User: The target is a bacterial DUF2493 domain-containing protein: MMHIIIAGSRNFNDYSVVEKEMMNYIGKFIGKLEIEIISGGATGVDALGERFAREHNLPLRIVPADWKTYGRSAGPRRNEQMARMAGTLVAFWDGKSRGTKNMIKMAWKHGLIVKVVNV

The starting binder is this nanobody, numbered sequentially along its chain: QVQLVESGGGLVQPGGSLRLSCVASGFTFGTNNDYNMGWFRQAPGKEREGLSRINLFTLGFTSYSDSVKGRFTISRDNAKNTVYLQMNSLKPEDTAVYYCARNDPLLLPGRGYYYWGQGTQVTVSS

Here is the predicted structure of the unmutated complex.
């Protein structure tokens, strides 16, 4: 099983970019390799990653932040949780989102391959 | 039993090149899609620094720290169960002990890189 995090800016909504980049990376393995998409459940790129999983019939795991329990630390805690369950991050980042920057840092910290697509 | 053994270190002049090797045993490249290997270094009195990573399965994705991007290249040879670090344009500040490591995202709740080699010394000096 290959576990790929798709994460990025909450304000990015162009699915064609996510589709193109993900198919370029893994398109030839769909149907040949077990691939699970991991999403943080937020708006923007997270939602586009979830759509990608559904449209390509890939297993999907959603890891939501527990804002009620952890408040402002919920996002970073969820990002670290995702990093510990995957080998690869594909991030669609505008260069500004602090949540996406944190996800990239956590992925690097936990030994993931990190691919950043500038959007 | 996973073992990682680095080799290829030595003394080199500034501007020179070295290629490090990391031979793995106790597991086979290409059998786990989430396994990555990485290169790290530690100079005396400094914290260990992550340099580069490579996926051990067919994707072959790589990533690099800003400090080595453009000068260092990670690669692998699955048939030899070996990962390489090609280091070009070496500088005195690249002097360190270099380590390879493998992550274990599925077996340990801690920190990503669990299996470590013993290290190989690289010295860049006139």
């Amino acid at each position: 099983m290959m576990h790929i995090i798709i994460a990025g800016s909450r304000n990015f909504n162009d699915y064609s970019v996510v589709e193109k980049e993900m198919m370029n990376y893994i398109g030839k393995f769909i149907g040949k390799l077990e691939i699970e998409i991991i999403s943080g459940g937020a708006t923007g790129v997270d939602a586009l990653g979830e759509r990608f999983a559904r449209e390509h019939n890939l297993p999907l795991r959603i890891v939501p932040a527990d804002w009620k329990t952890y408040g402002r630390s919920a996002g970073p805690r969820r990002n670290e949780q995702m990093a510990r369950m995957a080998g690869t991050l594909v991030a669609f980042w505008d260069g500004k989102s602090r949540g996406t920057k944190n996800m990239i840092k956590m992925a690097w910290k936990h030994g993931l391959i990190v691919k950043v697509v500038n959007v | 039993q996973v073992q990682l053994v680095e080799s290829g270190g030595g003394l080199v002049q500034p501007g020179g090149s070295l290629r490090l090797s990391c031979v793995a045993s106790g597991f086979t490249f290409g059998t786990n899609n989430d396994y990555n290997m990485g290169w790290f270094r530690q100079a005396p009195g400094k914290e260990r620094e992550g340099l580069s990573r490579i996926n051990l399965f067919t994707l072959g994705f790589t990533s690099y720290s800003d400090s080595v991007k453009g000068r260092f290249t990670i690669s692998r040879d699955n048939a030899k169960n070996t990962v390489y670090l090609q280091m070009n344009s070496l500088k005195p500040e690249d002097t360190a002990v270099y380590y390879c490591a493998r992550n274990d995202p599925l077996l340990l709740p801690g920190r990503g890189y669990y299996y470590w080699g013993q290290g190989t010394q690289v010295t860049v000096s006139s």

Expert: All structures and binding effects here are model predictions, so experiments might show something different.

User: Binder D34, in CDR1, lies against target M2, H3 and G87, hydrogen-bonding to the H3 side chain and the backbones of H3 and G87. With D34N, is binding tightened or loosened?

Expert: Loosened, by the look of the prediction, so the start remains the reference, the best design so far. The variant has no reliable placement on the target. Asparagine keeps the shape but loses the charge and swaps an acceptor oxygen for a donor group, which probably upsets those hydrogen bonds.

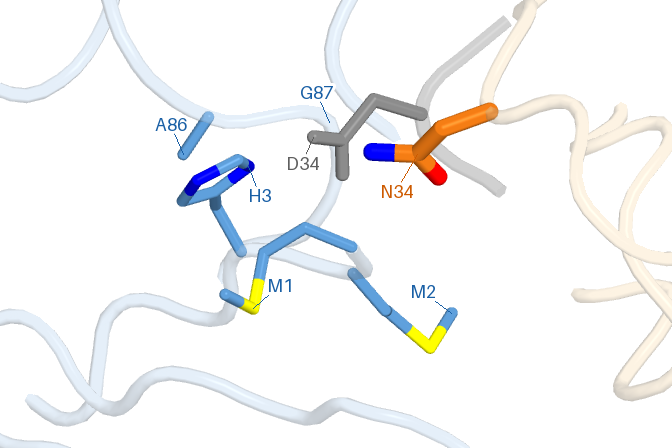
D34N on the reference pose, with the old side chain gray, the new one orange and target residues, including H3 and G87, blue. Each close-up shows one of several predicted models, with close polar atoms joined by dashes; the text follows the consensus of the predictions, so the two can differ.

User: Binder R53, in CDR2, touches target W108 and G111 and hydrogen-bonds to the W108 backbone. How's binding affected by R53K together with D34S?

Expert: Very negatively, in the prediction, with the new contacts uncertain. Serine may be too short to replace aspartate, and lysine lacks arginine's broad, flat hydrogen-bonding tip. Either could contribute.

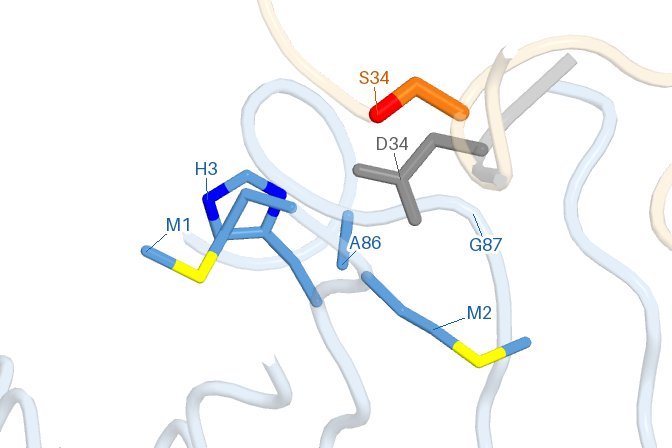
D34S on the reference pose, near target M2, H3 and G87.

User: Binder P109, in CDR3, only grazes target R84. Does pairing P109N with D34S weaken or strengthen the association?

Expert: It's predicted to weaken it, and no dependable pose emerges. Since P109 makes so little contact, losing aspartate is the likelier cause, though neither edit is isolated.

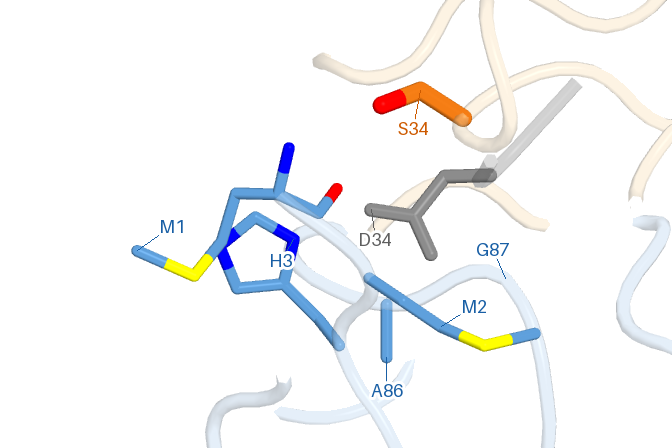
D34S overlaid on the reference pose beside target H3, A86 and G87.

User: At the same binder positions, is D34N with P109S neutral as far as binding goes?

Expert: No, it's computed to be detrimental, with the binder's position unresolved. D34N also does worse alone, so it may account for the loss, and P109S doesn't rescue it.

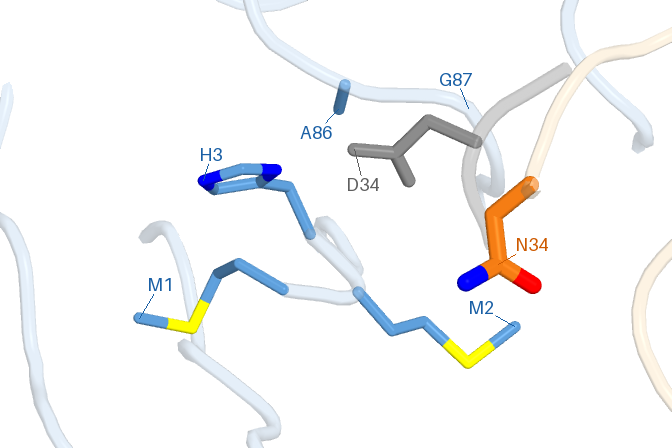
D34N in the reference pose, with target M2, H3 and G87.

User: Binder N36 hydrogen-bonds to the backbones of target G87 and G111, and both it and binder N55 rest against target I113. Is N36Y with N55S something I'd regret ordering?

Expert: Probably; predicted binding gets much worse. There is no trustworthy pose to inspect, but a tyrosine ring could crowd the place where a small amide meets the target backbone. The share due to N55S is unknown.

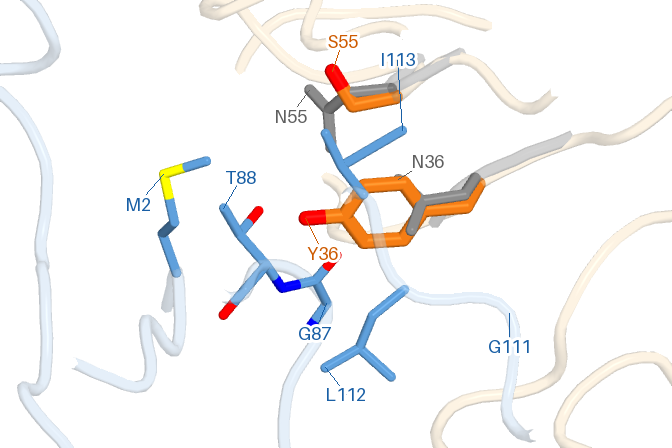
N36Y and N55S on the reference pose, near target G87, G111 and I113.

User: Binder F61 sits against target Y25 and I113. With F61V, is binding tightened or loosened?

Expert: Loosened, according to the model, which leaves the new contacts unsettled. Valine is still hydrophobic, but it probably lacks the reach and surface to span both target side chains as the ring does.

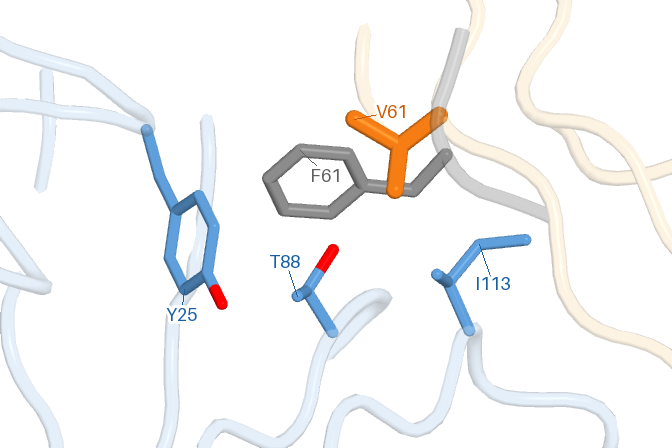
F61V beside target Y25, T88 and I113.

User: Binder R111 just brushes target H110. How's binding affected by R111P?

Expert: It isn't, really, in the prediction, and the reference stays. Proline makes only glancing contact with target K109 and H110. Such a drastic swap passing unnoticed suggests this side chain contributes little.

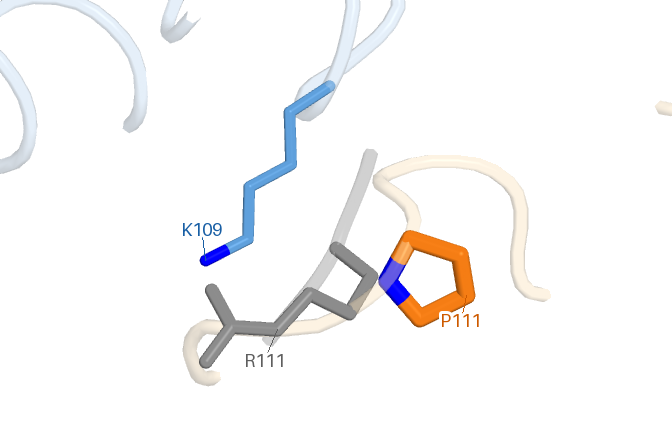
R111P near target K109, with the old binder laid onto the new pose.

User: Binder D34 and N36 both hydrogen-bond to the target backbone. Does D34L with N36V weaken or strengthen the association?

Expert: It's expected to weaken it. The pose is uncertain, but neither new side chain can hydrogen-bond, so polar backbone groups on the target may be left without partners.

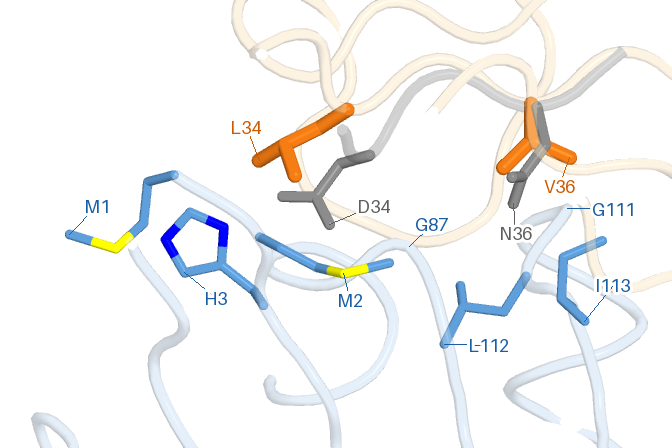
D34L and N36V on the reference pose, among target H3, G87, G111 and I113.

User: Back at the binder asparagines touching target I113, is N36M with N55S a neutral change?

Expert: No, it's predicted to be highly detrimental, with no clear bound arrangement. Methionine is flexible, yet it cannot reproduce the amide's hydrogen bonds. That is a plausible cause, although N55S again clouds the attribution.

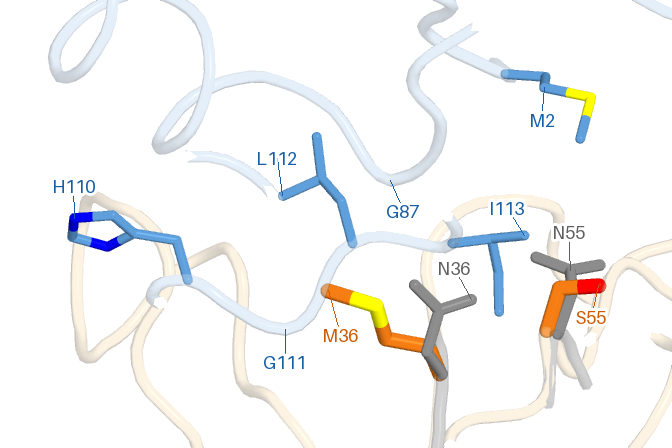
N36M and N55S overlaid on the reference pose by target G87, G111 and I113.

User: Binder N33 contacts target M2, and binder F57 leans on target L33. Would I regret ordering N33S with F57D?

Expert: No, it improves predicted binding and becomes the reference. Binder S33 only skims target M1 and M2, and D57 skims M2. Elsewhere, binder R53 and S63 gain hydrogen bonds to the backbones of target L112 and V114, respectively, while those from binder N36 to target G87 and binder Y113 to target G111 disappear. The edited residues' own contacts don't explain the gain; the binder may settle differently, and neither edit can take sole credit.

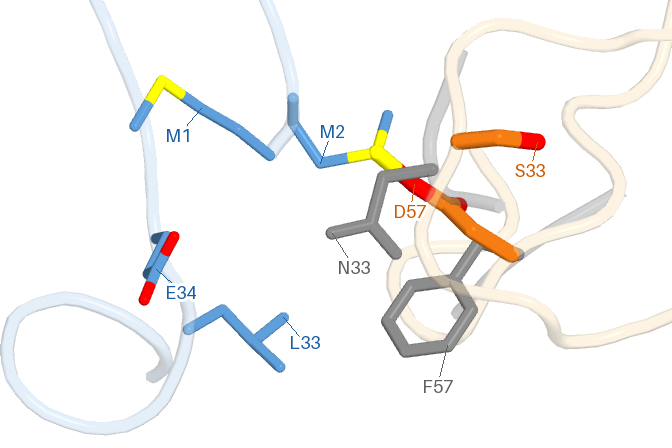
N33S and F57D with target M1, M2, L33 and E34.

User: Binder D34 keeps its hydrogen bonds to target H3 and G87, and binder F61 now touches target Y25, T88 and I113. With D34L and F61Y, is binding tightened or loosened?

Expert: Greatly loosened, by the look of the model, which can't place the binder reliably. Leucine gives up aspartate's side-chain hydrogen bonds, and tyrosine may push a hydroxyl into a mostly hydrophobic contact. Their effects can't be separated here.

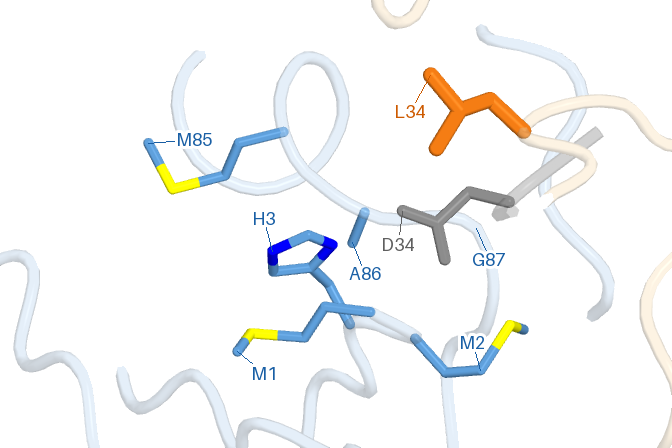
D34L on the reference pose, near target H3, A86 and G87.

User: Binder N36 still meets target I113 and hydrogen-bonds to the G111 backbone. How's binding affected by N36H alone?

Expert: Very negatively, as computed, and the new contacts are unclear. Histidine can hydrogen-bond, so polarity alone seems insufficient. Together with the tyrosine, valine and methionine variants, this suggests a need for asparagine's particular size and geometry.

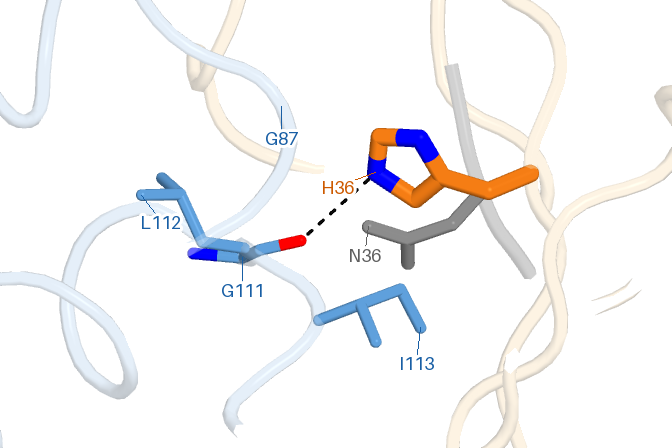
N36H among target G87, G111, L112 and I113.

User: Binder L59 nestles against target M2 and F29. Does L59H, with D34P at the contact with target H3 and G87, weaken or strengthen the association?

Expert: It weakens it sharply in the prediction, leaving no credible pose. Proline removes the carboxylate and constrains CDR1, while histidine brings polarity to a greasy patch. Both could hurt.

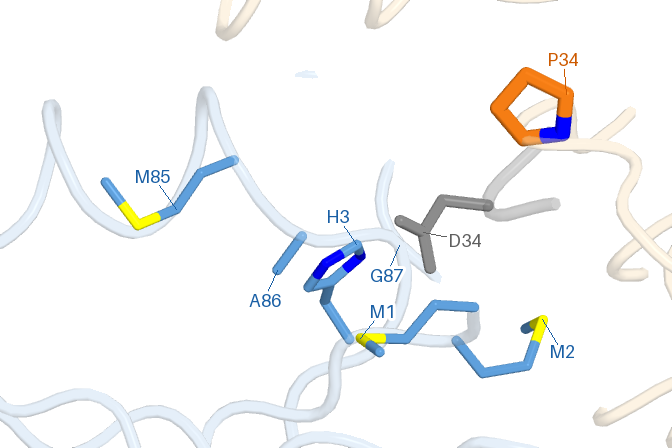
D34P in the reference pose beside target M2, H3 and G87.

User: Binder T58 currently touches target L33. Is T58P neutral for binding?

Expert: No, it's predicted to be strongly beneficial, and this variant is the new reference. Proline contacts both F29 and L33 on the target. Binder N32 also gains contact with target L33 and E34, and binder D34 with target M2. The nonpolar ring probably suits this hydrophobic surface, and it may hold CDR2 in a favorable shape.

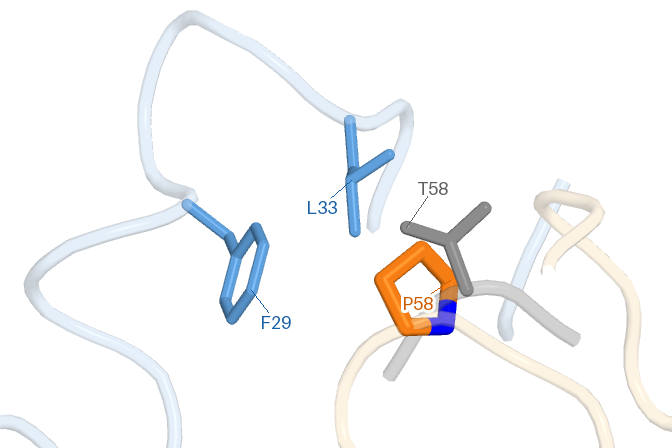
T58P with target F29 and L33.

User: Binder N55 now hydrogen-bonds to target T88 as well as touching I113. Is N55A something I'd regret ordering?

Expert: No, modelled binding improves greatly, and the edit joins the reference. Alanine keeps the I113 contact without the hydrogen bond. Binder S63 takes over from S65 against target W108, and binder L59 loses contact with target I26. A methyl group may fit beside I113 better than an amide that is costly to strip of water. Serine is small too, but it appears only alongside N36 edits, which could mask any benefit.

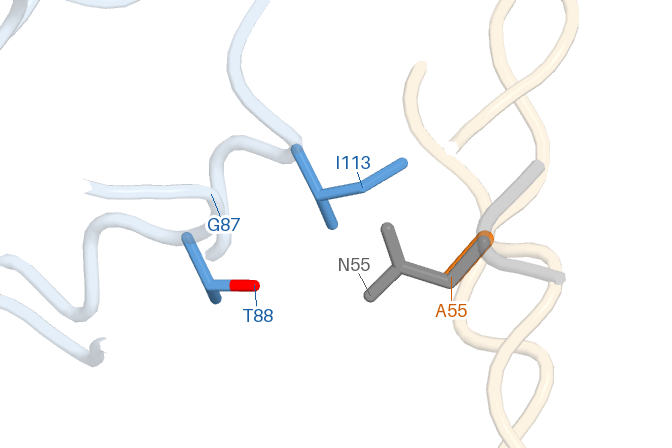
N55A beside target G87, T88 and I113.

User: In this reference, binder L59 lies against target M2, Y25 and F29. With L59D, is binding tightened or loosened?

Expert: Loosened a great deal, going by the prediction. Aspartate hardly reaches F29, and binder N32 loses its hold on target M1 and L33. New contacts, including a hydrogen bond from binder N103 to the target G111 backbone, don't compensate. A short, charged side chain is probably a poor match for this hydrophobic patch.

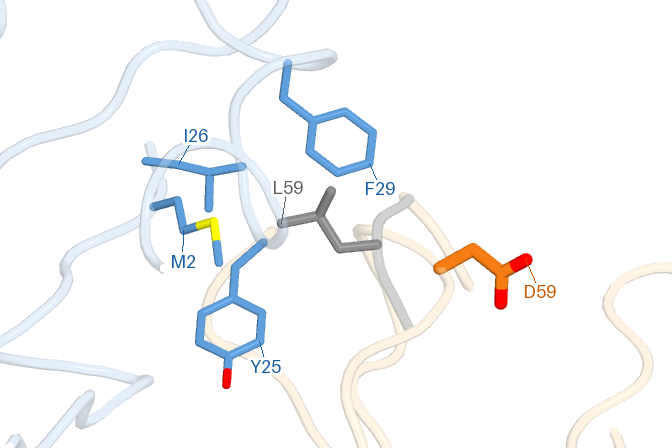
L59D facing target M2, Y25, I26 and F29.

User: Binder N32 touches target M1, L33 and E34, hydrogen-bonding to the M1 and E34 backbones. Binder R53 bonds to the backbones of target W108 and L112 and lies against W108 and G111. How's binding affected by N32M with R53F?

Expert: Negatively, the model indicates. M32 finds no lasting contact, and F53 keeps only its packing against W108. Binder S63 also loses target W108 and V114, although binder N36 and Y113 regain their earlier hydrogen bonds. Giving up polar links at the edited positions probably explains the decline, in unknown proportions.

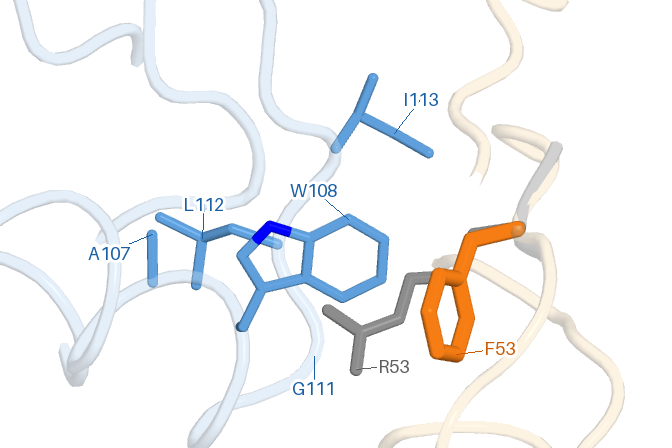
R53F near target W108, G111 and L112.

User: Returning to binder L59, against target M2, Y25 and F29, does L59P weaken or strengthen the association?

Expert: It's predicted to weaken it severely. Proline retains only F29, and binder N32 packs less against target M1, though binder F61 picks up target T88. As with aspartate, leucine's reach across the patch is lost, which seems the likely cause. Proline may also distort the loop here, despite helping next door.

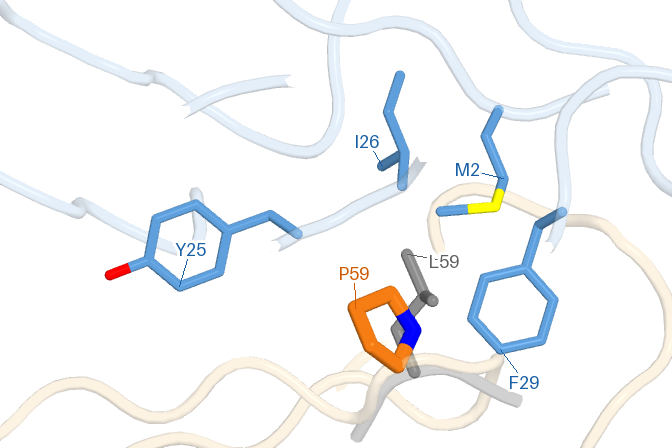
L59P with target M2, Y25, I26 and F29.

User: Which design comes out best overall?

Expert: The one carrying N33S, N55A, F57D and T58P. It is predicted to bind far better than the start, and its interface is modelled with confidence.

Its sequence is: QVQLVESGGGLVQPGGSLRLSCVASGFTFGTNSDYNMGWFRQAPGKEREGLSRIALDPLGFTSYSDSVKGRFTISRDNAKNTVYLQMNSLKPEDTAVYYCARNDPLLLPGRGYYYWGQGTQVTVSS

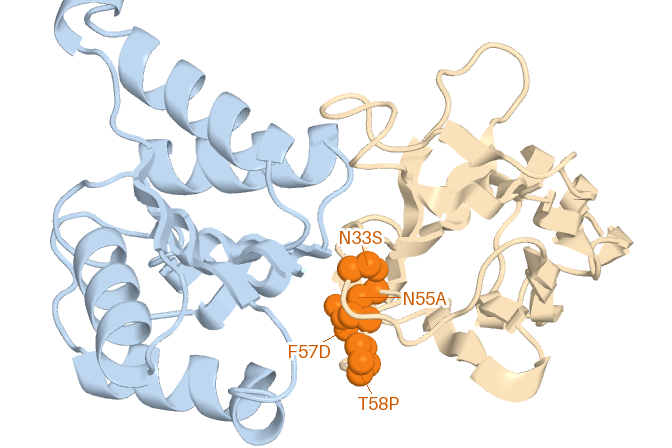
The whole final complex, with the target pale blue, the binder pale orange and side chains that differ from the start as orange spheres.

User: What does this target want from a binder?

Expert: The predictions favor well-fitted polar side chains facing the target's backbone. Binder position 34 prefers aspartate against target H3 and G87, and position 36 prefers asparagine against target G111. Binder N32, beside target M1 and E34, and binder R53, beside target W108 and L112, also look worth keeping, though that evidence comes from combined edits.

They also favor hydrophobic CDR2 side chains of suitable size: alanine at 55 against target I113, proline at 58 against F29 and L33, leucine at 59 across M2, Y25 and F29, and phenylalanine at 61 between Y25 and I113. Binder S33 and D57 are favored as a pair, while binder position 111 seems to matter little.

The predictions argue against replacing binder D34 or N36, even with other polar residues, against shrinking F61 to valine, and against putting aspartate or proline at 59.